Engineer: The target is an Smr domain-containing protein from unclassified Gammaproteobacteria: MTNLKLDLHGFRHHEVPLKVENFLYLNQENMPILIICGNSQKMINIVKDVLEGIDCTFEIGSGINYGCIIVRKI

The starting nanobody, numbered sequentially along its chain, is: EVQLVESGGGLVQPGRSLTLSCAASGFTIRIWRMGWYRQAPGKQRELVAAIKIDEIDYADSVKGRFTISRDNAKNSIYLQMNSLRPEDTALYYCARRDRGDSRGDIYVWGQGTQVTVSS

Structure prediction before any mutation:
């Protein structure tokens, strides 16, 4: 069950990696969390690269959940 | 920009101690796998120690002598090196491991700091 969201609308792409990293750091004991990338595959890929790089457990939304990423464990 | 800056290297006598520091900028070190690697002349770069959150890994050759640590407030990692031996002589690098795609891992490297253990 996810009560915590990071909404990336309005952030520039170069700002996003650090925003995601900080949010994960601050909320690592409150997983799962939701990252809202919006209707941008480029934003989704930026977030995906960060999550893969740190080797966390996550699921990329599709269909009705497009633009959302659920992070379950760091 | 992601950067790693090592410091603390020097010339020391066998049996003595030395502490290396690595200051990171442009990212939050706490959640990344951070590590120390070393490269002696004529040898390949090898892992010395790594830390991710609470998981720590050491090369067998340094277990019991070296301790990796992290200070999240200073966004830094350290390597405490005790009971130094001449074979510990090497250029020591700080690195962040980016878990790569199917083609393998990618690392962000610092410039390195020289440690020389000699009489």
């Amino acid at each position: 069950m996810t009560n915590l969201k990071l909404d990336l609308h309005g952030f520039r792409h170069h700002e996003v990696p650090l925003k995601v990293e900080n949010f994960l750091y601050l909320n690592q004991e409150n997983m799962p969390i939701l990252i809202i990338c919006g209707n941008s595959q480029k934003m989704i890929n930026i977030v995906k690269d960060v999550l893969e790089g740190i080797d966390c457990t996550f699921e990329i939304g599709s269909g009705i959940n497009y633009g959302c990423i659920i992070v379950r464990k760091i | 920009e992601v950067q790693l800056v090592e410091s603390g290297g020097g010339l020391v006598q066998p049996g003595r101690s030395l502490t290396l520091s690595c200051a990171a900028s442009g990212f939050t070190i706490r959640i990344w796998r951070m590590g120390w690697y070393r490269q002696a002349p004529g040898k390949q770069r090898e892992l010395v120690a790594a830390i991710k959150i609470d998981e720590i890994d050491y090369a067998d050759s340094v277990k019991g002598r070296f301790t990796i640590s992290r200070d999240n407030a200073k966004n830094s990692i350290y390597l405490q090196m005790n009971s130094l031996r001449p074979e510990d002589t090497a250029l020591y690098y700080c690195a962040r491991r980016d878990r790569g795609d199917s083609r393998g891992d990618i690392y962000v490297w610092g410039q390195g700091t020289q440690v020389t253990v000699s009489s």

Analyst: The structures and binding effects here may be plausible, but all are predicted rather than measured.

Engineer: What do R30V and W32Y do together in the binder's CDR1?

Analyst: The mutant ranks lower than the starting design, which remains the parent. There, Arg30 rests against target Tyr25, and Trp32 covers target Glu21, Gly53 and Ile54. The mutant cannot be placed reliably, and neither swap can be blamed alone.

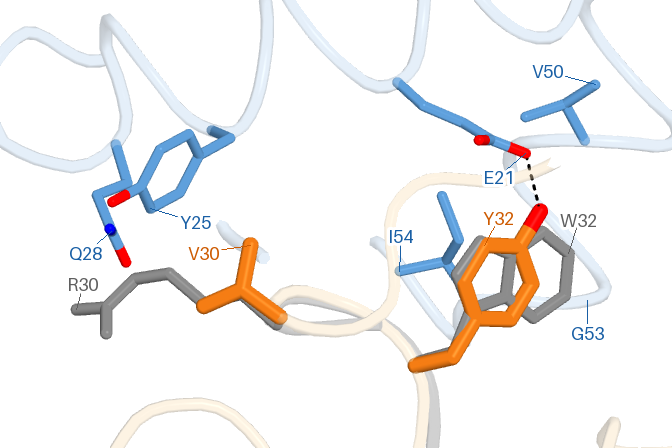
W32Y and R30V near target Glu21, Tyr25 and Ile54, with old side chains gray, new ones orange and target residues blue. Throughout, dashed lines are the polar contacts of just the one model drawn; some don't hold up in repeat predictions, and the text doesn't count them.

Engineer: What about R99K in CDR3?

Analyst: It scores level with the parent, so Arg99 stays. Lysine keeps the positive charge, the contact with target Asp55 and the backbone-to-backbone hydrogen bond with target Gly53, though packing against that glycine goes.

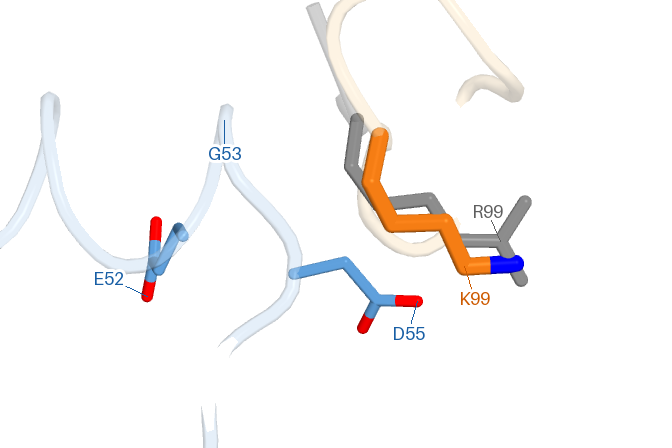
R99K beside target Glu52, Gly53 and Asp55.

Engineer: And T28I in CDR1 with R99S?

Analyst: Predicted binding is weaker. Thr28 hydrogen-bonds to target Glu21 and Asn22 and lies against Tyr25. Isoleucine lacks its hydroxyl and serine lacks arginine's reach, but without a dependable pose, either explanation is tentative.

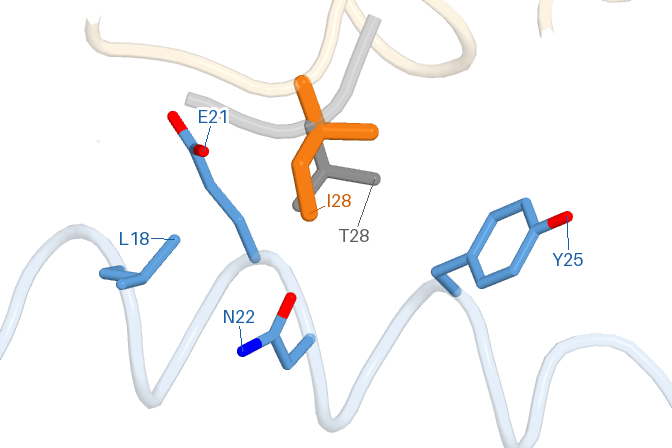
T28I near target Glu21, Asn22 and Tyr25.

Engineer: How does I53L in CDR2 fare?

Analyst: It ranks higher and becomes the parent. Both isomers touch target Ile74. Elsewhere, binder Arg30 gains a hydrogen bond to target Asn22, while binder Thr28 loses contact with target Tyr25. Leucine's branching may fit this hydrophobic spot better, though the contacts don't settle it.

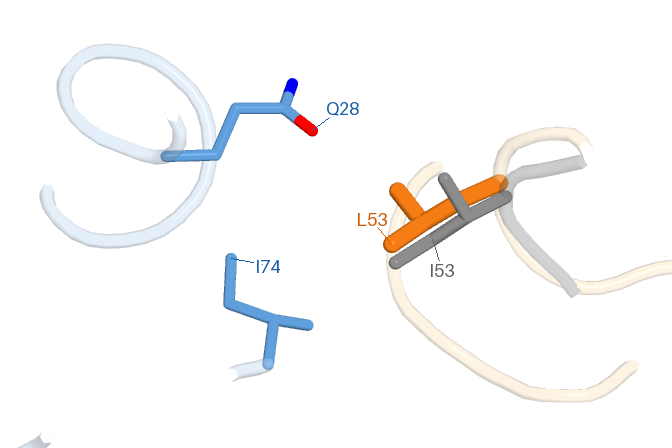
I53L beside target Gln28 and Ile74.

Engineer: Suppose I31Y in CDR1 comes with K52V in CDR2.

Analyst: That pair is predicted to destabilize the complex greatly. Ile31 nestles among target Glu21, Leu24, Tyr25 and Ile54, and Lys52 hydrogen-bonds to the target's Ile54 backbone. Tyrosine may crowd the first site, and valine's side chain cannot donate a hydrogen bond. No trustworthy pose emerges to check either idea.

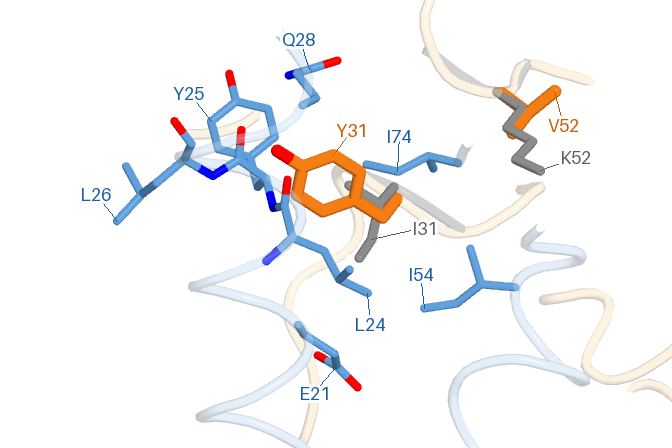
I31Y and K52V, laid onto the parent's pose, near target Leu24, Tyr25, Ile54 and Ile74.

Engineer: What happens with T28R plus D101Y in CDR3?

Analyst: This mutant scores far above the parent, and both swaps carry forward. Arg28 keeps the backbone hydrogen bond to target Glu21. Asp101 has no steady partner, while Tyr101 grazes target Glu52. Binder Lys52 gains a hydrogen bond to the target's Asp55 backbone, and binder Arg30 loses its bond to target Asn22. Adding a positive charge and removing a negative one may suit this acidic surface, but the credit cannot be divided.

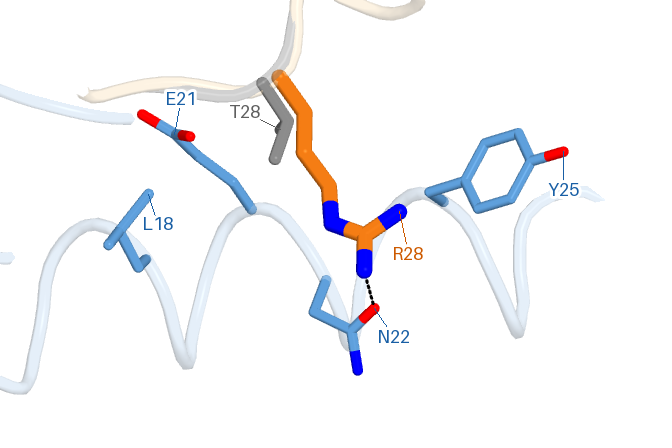
T28R near target Leu18, Glu21, Asn22 and Tyr25.

Engineer: What does I31V do?

Analyst: Predicted binding is essentially unchanged, and Ile31 stays. Valine, one carbon smaller, loses target Leu24 but still reaches Glu21, Tyr25, Ile54 and Ile74, which apparently suffices.

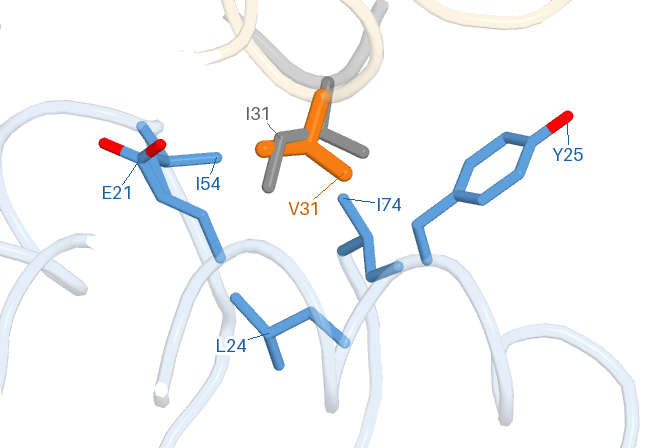
I31V among target Glu21, Leu24, Tyr25, Ile54 and Ile74.

Engineer: And R30G?

Analyst: It is expected to enhance affinity and joins the parent. Arg30 packs against and hydrogen-bonds to target Tyr25, which glycine only brushes, but the binder's framework Asn72 now meets that ring. Glycine may free space or let the loop settle differently; the lost contacts alone would suggest the opposite outcome.

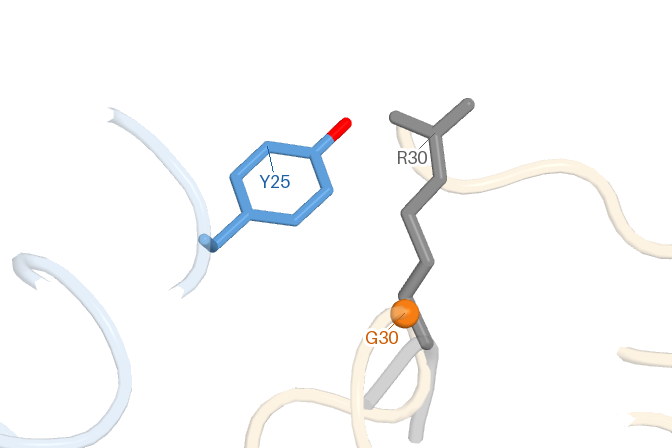
R30G beside target Tyr25.

Engineer: Where does W32N rank?

Analyst: Far lower than the parent. Trp32 hydrogen-bonds to target Glu21 and spreads across Glu21, Gly53 and Ile54, whereas asparagine hardly reaches them. The salt bridge from binder Arg97 to target Asp55 also goes, as does packing by binder Arg28 and Lys52. The broad indole probably supports the surrounding interface too.

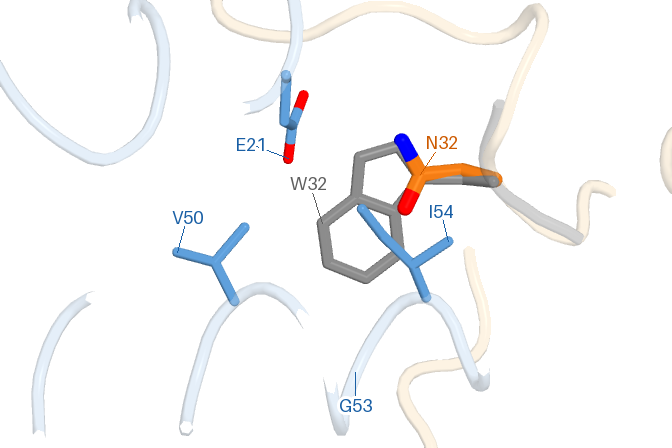
W32N facing target Glu21, Val50, Gly53 and Ile54.

Engineer: How about R99L?

Analyst: Predicted binding is much weaker. Leucine preserves the backbone bond with target Gly53 and still touches Asp55, but packing on Gly53 disappears, along with the salt bridges from binder Arg99 and Arg97 to Asp55. Since lysine is tolerated in an earlier parent, positive charge seems to matter here.

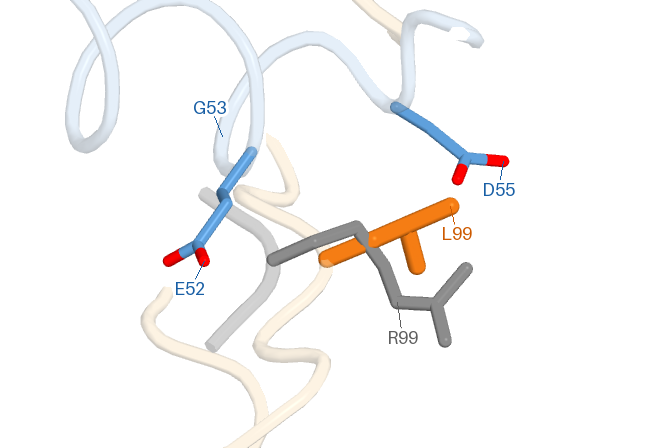
R99L near target Glu52, Gly53 and Asp55.

Engineer: What is the outcome for W32S?

Analyst: It scores far below the parent, with no convincing bound arrangement. Serine is presumably too small to replace tryptophan's cover over target Glu21, Gly53 and Ile54.

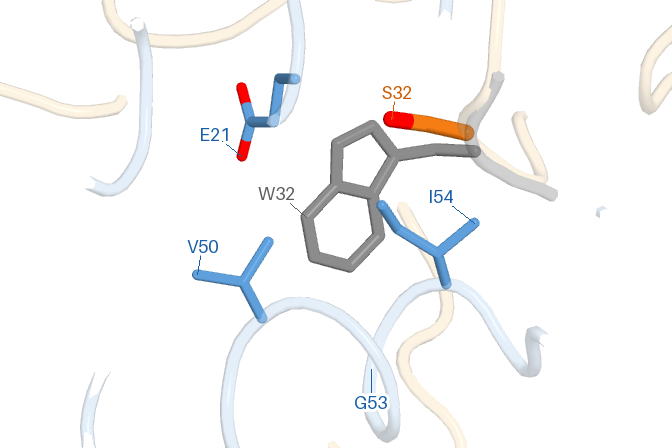
W32S opposite target Glu21, Gly53 and Ile54.

Engineer: And W32Y combined with R99K?

Analyst: Together they are expected to reduce affinity sharply. Tyr32 retains the hydrogen bond to target Glu21 and contact with Ile54, but misses Gly53. Lys99 keeps its backbone bond without arginine's salt bridge to target Asp55, and binder Lys52 and Arg97 lose their links to that aspartate too. The earlier neutral R99K points toward tyrosine as the cause, though that comparison involves a different parent.

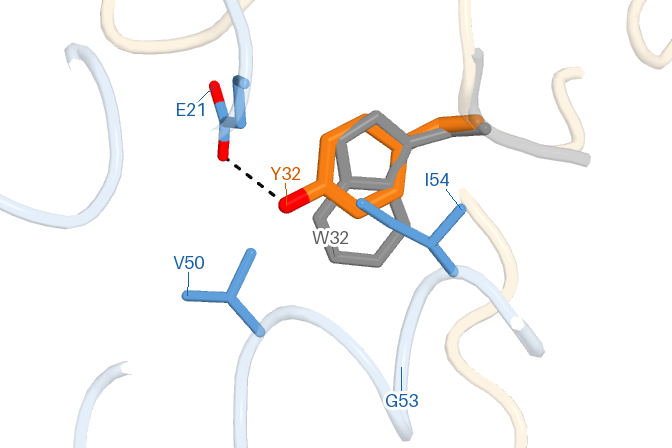
W32Y beside target Glu21, Gly53 and Ile54.

Engineer: What comes of W32M with Y101R?

Analyst: The mutant ranks lower. Methionine still lies against target Glu21 and Ile54 but lacks tryptophan's hydrogen bond and Gly53 contact. In the parent, Tyr101 leans on target Glu52 and makes a backbone hydrogen bond to it. Arg101 trades that bond for a salt bridge, but approaches the like charge of target Lys48. Binder Arg28 and Lys52 also lose hydrogen bonds, and the swaps' effects cannot be separated.

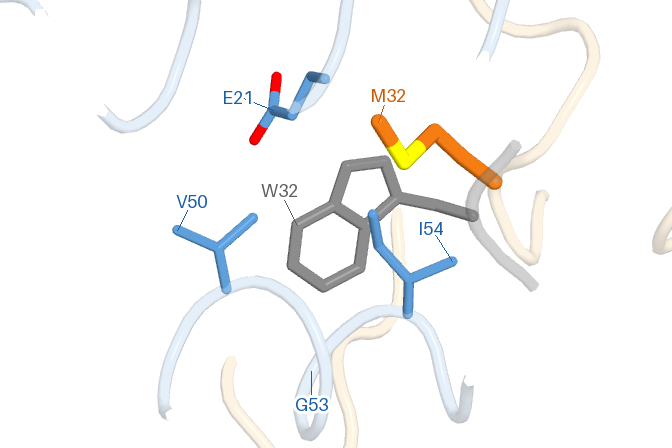
W32M near target Glu21, Val50, Gly53 and Ile54.

Engineer: How does Y101F compare?

Analyst: It ranks about even, so Tyr101 remains. Phenylalanine keeps the packing against target Glu52 without the backbone hydrogen bond, suggesting that neither this bond nor the hydroxyl adds much.

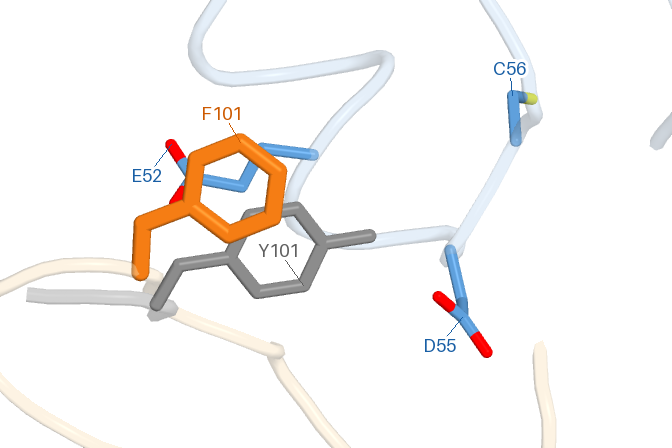
Y101F beside target Glu52, Asp55 and Cys56.

Engineer: What about W32K?

Analyst: It is predicted to destabilize the complex severely, and its placement is uncertain. Lysine could in principle pair with target Glu21, but a flexible charged chain seems a poor substitute for a flat ring over target Gly53 and Ile54.

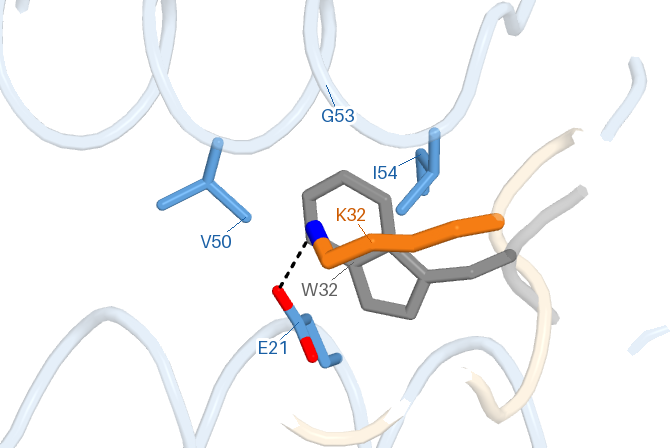
W32K facing target Glu21, Gly53 and Ile54.

Engineer: And W32T alongside L53T?

Analyst: That mutant scores far below the parent. Thr32 only skims target Glu21, and Thr53 scarcely reaches target Ile74, where leucine packs. Binder Arg96 gains a salt bridge to target Glu21, but binder Arg28, Ile31 and Arg97 each lose an interaction. Shrinking both hydrophobic side chains probably removes more than the rearranged contacts restore.

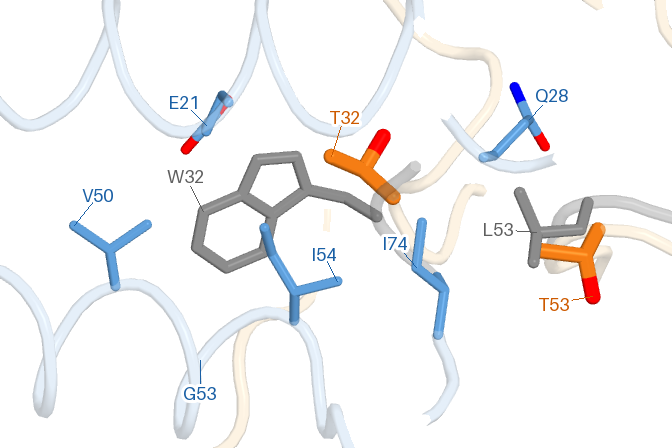
W32T and L53T near target Glu21, Gly53, Ile54 and Ile74.

Engineer: Which design ranks highest overall?

Analyst: The one carrying T28R, R30G, I53L and D101Y. It scores far above the start, with a confidently predicted interface: EVQLVESGGGLVQPGRSLTLSCAASGFRIGIWRMGWYRQAPGKQRELVAAIKLDEIDYADSVKGRFTISRDNAKNSIYLQMNSLRPEDTALYYCARRDRGYSRGDIYVWGQGTQVTVSS

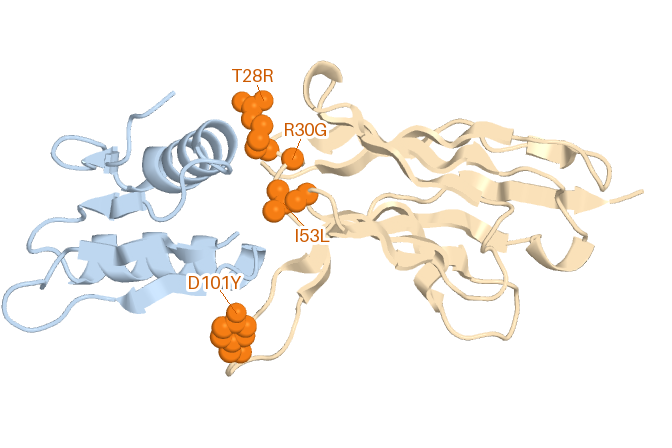
The whole final complex, with the target pale blue, the binder pale orange and side chains that differ from the start as orange spheres.

Engineer: What does this target want from a binder?

Analyst: The predictions favor a hydrophobic center in CDR1. Trp32 spans the target's helical residues Glu21, Gly53 and Ile54, while isoleucine or valine at binder position 31 meets target Tyr25, Ile54 and Ile74. Leucine is preferred at binder position 53, against target Ile74, and glycine at position 30, beside target Tyr25.

Around that center, they favor positive side chains. Binder Arg97 and Arg99 pair with target Asp55, and binder Lys52 hydrogen-bonds to the nearby target backbone. Binder Arg28 and Tyr101, facing target Glu21 and Glu52 respectively, are favored as a pair, with phenylalanine serving about as well at 101.

They argue against losing the charge at binder position 99, combining I31Y with K52V and, above all, replacing Trp32: every mutant lacking it ranks lower than its parent.